User: The target is the Transport-associated OB type 1 domain-containing protein from Candidatus Lokiarchaeota archaeon.

Target sequence: MTDIDINYKIWLEKDGENILGKGGAELLQLIDETNDLGKASQKMNCSYKYAWNILRKIKKRYENPVITRRGGKDGGGQTKLSPFGRRLLRIYNRFQDFIQNFLKDPEMWESYGLKVGEKNVLIGTINKIEKDDQVCKLKIDISRDQLLKSIITTESVNDLKLKENKNVLIIIKATEIQLKKISS

Starting minibinder: MLDIRLTIYEDDGRLYFIFIAKEEGSDDPNVVPLVGDDDDDDDDDFDFDAVAIALAEALARRR

Modelled complex:
């Protein structure tokens, strides 16, 4: 039986700054449903000023998440999600939904835990670090004496006609390589 | 408490994401770089298997 006491916080960041957390995502969702910032803030039980400041921070740090129109003679301005705001909300919701469902289903995350138990650990020497504004590219020398484990279906072995002593290509995305320090 | 952070980078019109899952009090976070697909009609071709693995690793450390 799973004995889980998990609380989590999810937020999107840009350049080290929080741009969208749970409250901001709720606000964007309510704006999308109502097309009215005032109604959205009322549904969140927050002030209009508080809601406006959430939107202003996103705009300041990245891009304007809404399009605003003044009301006509019939009154009532309109606040709608911009294409950027809709994309931001969609990304947040996709991760939130996946994480929530994953954590609620102990069999799912235990199944992935068993899959993760087979890891390759390689020792390498960093040859070069090429720094960019947000990311670094590392070139790492790995000795030819190290072995990798691969777990694939018997069908895949047959389909690829794999045999002992055959040469294969080992393809690993550069973004999927985790690096950890070696404990001294 | 499990802290989950998703950092968004934009470079040359392409979105890059870094998913970080860390148990509160730990100094050993699980960091998973993710690449969004900028050529699709939507933004939802993220590698959620990688996210699941990072979450499972973070949870396994509690044992």
């Amino acid at each position: 039986m799973t004995d889980i006491d998990i609380n989590y916080k999810i937020w999107l960041e840009k350049d080290g700054e929080n741009i969208l957390g749970k409250g901001g995502a709720e606000l964007l969702q309510l704006i999308d449903e109502t097309n009215d910032l005032g109604k959205a803030s009322q549904k969140m039980n927050c002030s209009y000023k508080y809601a406006w400041n959430i939107l202003r921070k996103i705009k300041k740090r990245y891009e304007n998440p809404v399009i605003t129109r003044r009301g006509g003679k019939d009154g009532g301005g309109q606040t709608k999600l911009s294409p950027f705001g809709r994309r931001l909300l969609r990304i947040y919701n996709r991760f939130q939904d996946f994480i929530q469902n994953f954590l609620k289903d102990p069999e799912m995350w235990e199944s992935y835990g068993l899959k993760v138990g087979e890891k390759n650990v390689l020792i390498g020497t960093i040859n070069k670090i090429e720094k960019d504004d947000q990311v670094c590219k590392l070139k790492i020398d790995i000795s030819r004496d190290q072995l990798l484990k691969s777990i694939i279906t018997t069908e895949s072995v047959n389909d690829l006609k794999l045999k002992e002593n055959k040469n294969v290509l080992i393809i690993i995305k550069a973004t999927e390589i985790q690096l950890k320090k070696i404990s001294s | 408490m499990l802290d989950i952070r998703l950092t968004i980078y934009e470079d040359d019109g392409r979105l890059y994401f870094i998913f970080i899952a860390k148990e509160e009090g730990s100094d050993d976070p699980n960091v998973v770089p993710l690449v969004g697909d900028d050529d699709d009609d939507d933004d939802d071709d993220f590698d959620f298997d990688a996210v699941a693995i990072a979450l499972a690793e973070a949870l396994a450390r509690r044992r």

Advisor: All structures and binding effects here are computed predictions, not measurements.

User: The first trial mutates the binder with I4E+D44W. Strand residue I4 touches target Y8, I10 and I99 and pairs backbones with K9; loop residue D44 salt-bridges target R94. Rate this as positive, negative or null for predicted affinity.

Advisor: Negative, most likely, with no reliable pose. Putting charge in a hydrophobic patch and removing a salt bridge could each hurt.

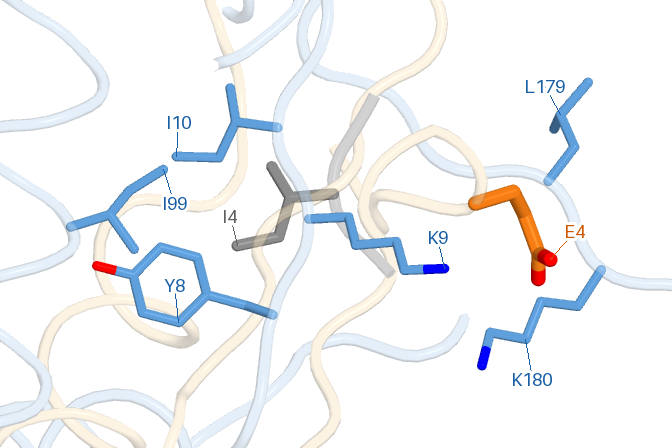
I4E near target Y8, I10 and I99, with the old side chain gray, the new orange and target residues blue. Dashes in these pictures mark polar contacts in a single prediction; the text follows the consensus of the predictions, so the two can differ.

User: What would you anticipate from L6K+R62K? L6 pairs backbones with target W11 and E13 and contacts L12 and F95; helix residue R62 grazes target D5 and I6.

Advisor: A large predicted decline, again without a dependable pose. I suspect lysine suits L6's greasy surroundings poorly, though the conservative R62K isn't tested separately.

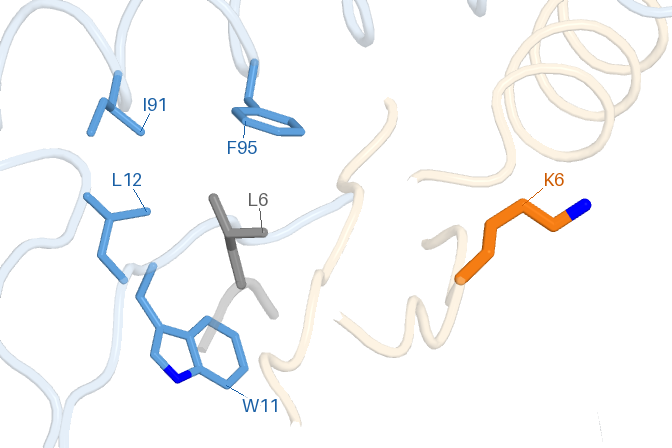
L6K near target W11, L12, I91 and F95.

User: Strand residue L34 rests against target F95, while loop residue D47 has no lasting contact. Is L34A+D47S predicted to bind more tightly than the baseline?

Advisor: No, less tightly, and its placement is uncertain. Alanine may be too small to cover target F95, but D47S could contribute.

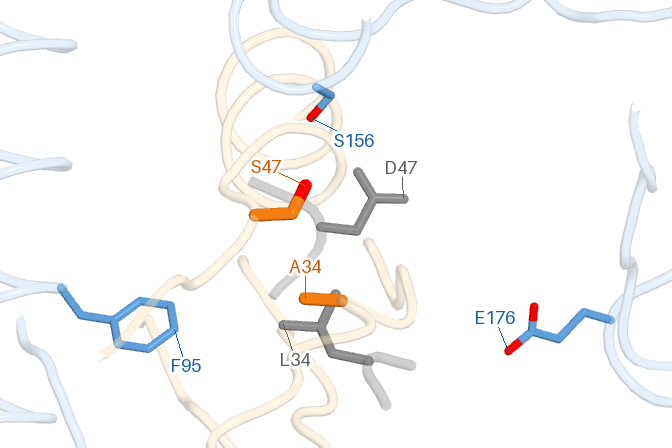
L34A+D47S with target F95, S156 and E176.

User: Rate L2A+V51F. L2 touches target I6 and Y8 and pairs backbones with N7 and K9; helix residue V51 meets target F98.

Advisor: Negative for affinity, most likely, with no trustworthy pose. Alanine may leave a gap, or phenylalanine may crowd the helix face.

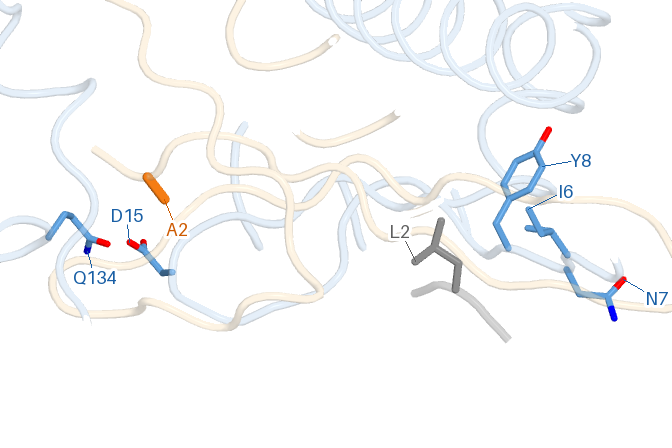
L2A near target I6, N7 and Y8.

User: What would you expect from D41P+D42N? Neither loop aspartate holds on to the target.

Advisor: A predicted improvement, making this the baseline. P41 lies against target R87, N42 hydrogen-bonds to target R90, and binder D44 gains a salt bridge to R87. Together they may settle this acidic loop against the arginines.

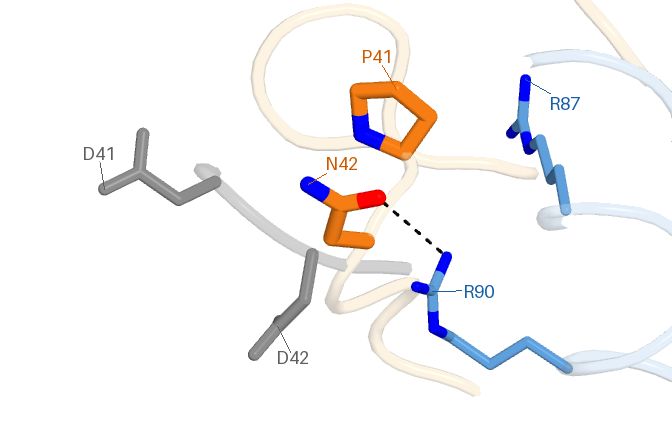
D41P+D42N near target R87 and R90.

User: Does N30V+L34V bind more tightly in the predictions? N30, on the same strand as L34, has no regular target partner; L34 still contacts target F95.

Advisor: Yes, and both mutations carry forward. V34 keeps that contact, while V30 makes none. Binder V51 gains target F95 and A56 gains Y112, though L59 loses L103. Valine favors strands, so a steadier sheet is plausible.

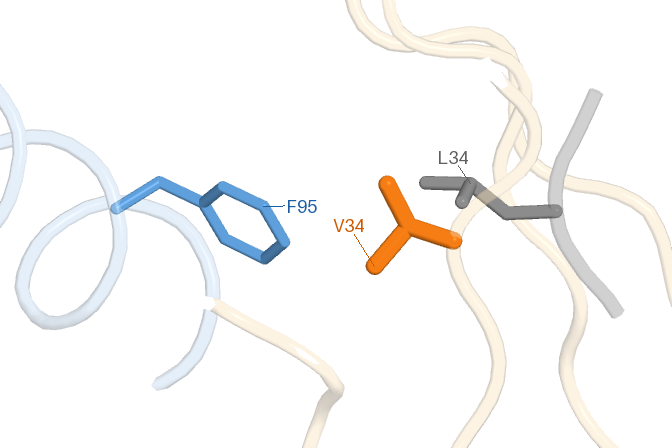
L34V beside target F95.

User: Rate D3I, where the strand's aspartate only brushes target K9.

Advisor: Positive for affinity, most likely, and it joins the baseline. I3 nestles against target K9 and W11. Isoleucine probably suits both the strand and the nonpolar surface formed by lysine's stem and tryptophan's rings.

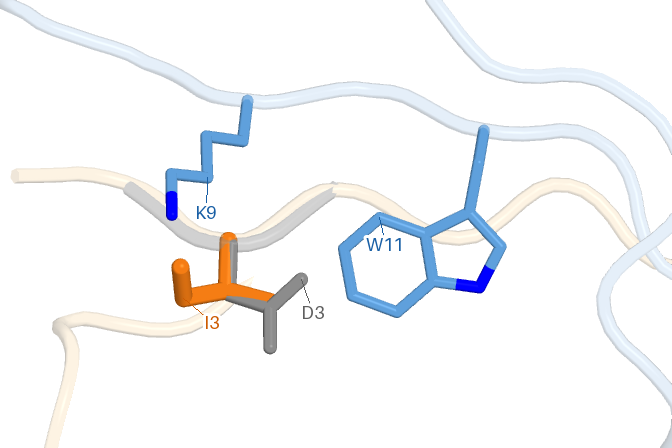
D3I beside target K9 and W11.

User: What do you anticipate for A21V+L55I? Strand residue A21 doesn't engage the target; helix residue L55 contacts target I99 and F102.

Advisor: Essentially no predicted change, so the baseline stays. I55 keeps the same partners and V21 finds none, suggesting this patch accepts either leucine or isoleucine.

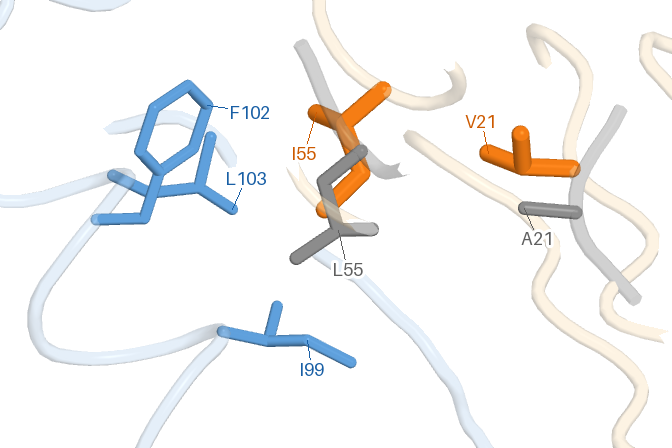
A21V+L55I with target I99, F102 and L103.

User: Strand residue E10 hydrogen-bonds to target Y62, and terminal R63 has no stable partner. Is E10N+R63M expected to bind more tightly?

Advisor: No, less tightly. N10 only skims target Y62, and M63 just reaches W109. Binder P41 gains a backbone hydrogen bond to target R90 and D44 a salt bridge to R87, yet these apparently don't compensate. The shorter asparagine's lost hydrogen bond may be responsible.

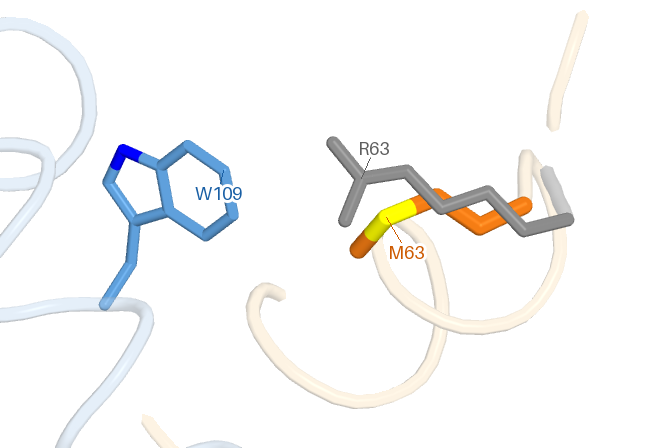
R63M near target W109.

User: Rate F17M+D44I+A56L. Strand residue F17 contacts target I91, D44 salt-bridges target R90 and R94, and helix residue A56 grazes target F102.

Advisor: Null for affinity, most likely, so none is kept. M17 touches target I91 and F95, L56 reaches F102 and W109, and I44 trades the salt bridges for a backbone hydrogen bond to R94. Binder F46 gains target I91, while L15 loses R87. Added packing may offset lost charge pairing.

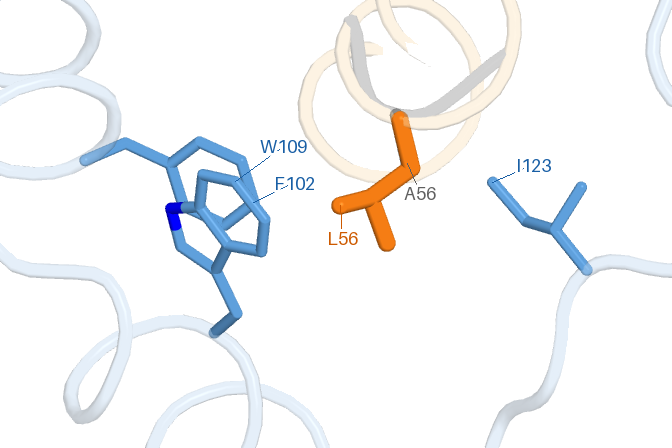
A56L near target F102 and W109.

User: What would you expect from T7P? This strand threonine hydrogen-bonds to target E13.

Advisor: A large predicted decline, with no convincing pose. Proline lacks threonine's hydroxyl and constrains the backbone, which may unsettle the pairing strand in this particular sequence.

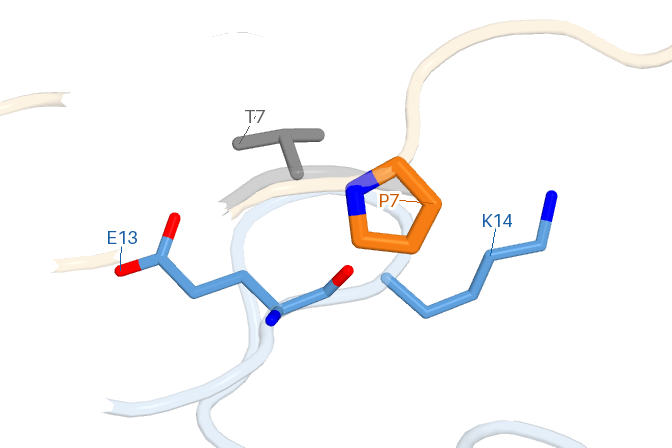
T7P near target E13 and K14.

User: Is P33A+I53E predicted to bind more tightly? Neither strand residue P33 nor helix residue I53 maintains a target contact in the baseline.

Advisor: No, less tightly. E53 now leans on target Y112 and A33 touches no target residue, while binder M1 and I3 lose target K9. The contacts don't explain how these mutations cause that distant loss.

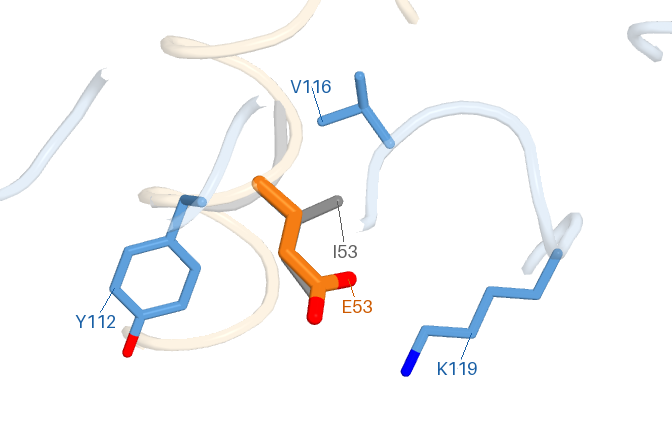
I53E near target Y112, V116 and K119.

User: Rate D11E, at a strand position without a consistent target contact.

Advisor: Null for affinity, most likely, leaving the baseline unchanged. E11 keeps the charge and also finds no partner, so its extra length probably matters little.

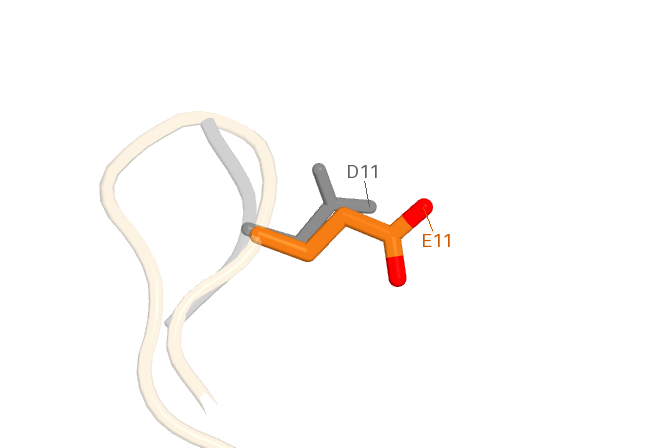
D11E, with no target residue close enough to draw.

User: What do you anticipate for T7P+D37L+I53R? T7 hydrogen-bonds to target E13; loop residue D37 and helix residue I53 lack persistent contacts.

Advisor: A predicted improvement, and all three enter the baseline. P7 rests against target E13, while L37 and R53 make no lasting contact. Binder L6 gains target I10, D44 gains I91 and a salt bridge to R87, and F46 loses R94. Since T7P alone is strongly unfavorable, its effect seems to depend on the accompanying mutations; the contacts don't reveal why.

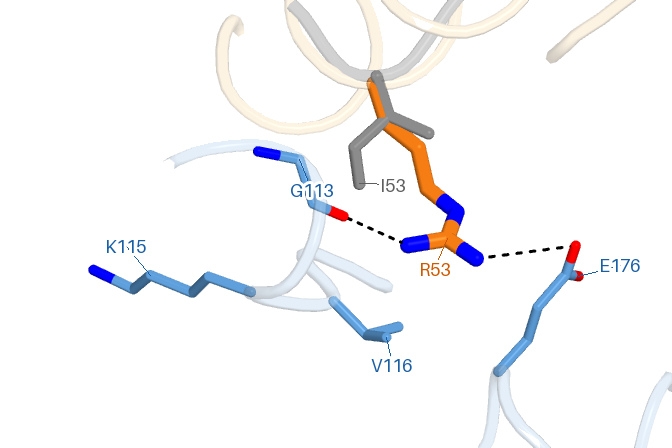
I53R near target G113, K115 and V116.

User: Does F46H+A50S bind more tightly in the predictions? Loop residue F46 lightly touches target I91 and F95; helix residue A50 has no target partner.

Advisor: No, less tightly, so the baseline stands. H46 hydrogen-bonds to target R94 and S50 stays unengaged. Binder G13 gains a backbone hydrogen bond to target R87, and F19 and L37 reach F95. However, P7 loses target E13 and D44 loses its salt bridges to R87 and R90, so the loop may be settling less favorably.

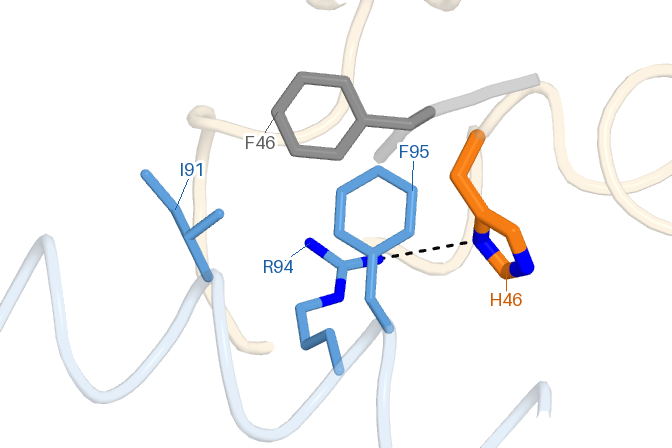
F46H near target I91, R94 and F95.

User: Which design is best overall, and what does this target want?

Advisor: The best carries D3I+T7P+N30V+L34V+D37L+D41P+D42N+I53R and is predicted to bind far better than the start, with a confident interface.

Final sequence: MLIIRLPIYEDDGRLYFIFIAKEEGSDDPVVVPVVGLDDDPNDDDFDFDAVARALAEALARRR

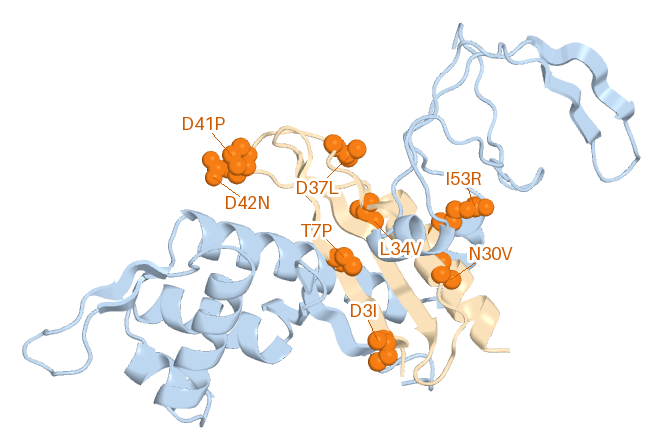
The final complex, with the target pale blue, the binder pale orange and side chains differing from the start as orange spheres.

The predictions favor a binder strand whose L2, I4, L6 and I8 pair backbones with the target from N7 to E13 while presenting hydrophobic side chains. Binder I3 covers target K9 and W11, the clearest gain from a single mutation, and R5 salt-bridges target E13.

They also favor nonpolar coverage of the target's helices: binder F17 and V34 at target F95, F48 and V51 at F95 and F98, and A52, L55 and L59 around F102 and L103. At the edges, binder D44 and D45 supply negative charge for target R87, R90 and R94, and D49 hydrogen-bonds to target Y112.

The predictions discourage charge at binder positions 4 and 6, alanine at 2 and 34, and bulky aromatics at 44 and 51, although each warning comes from paired mutations. They also argue against adding proline at 7 on its own.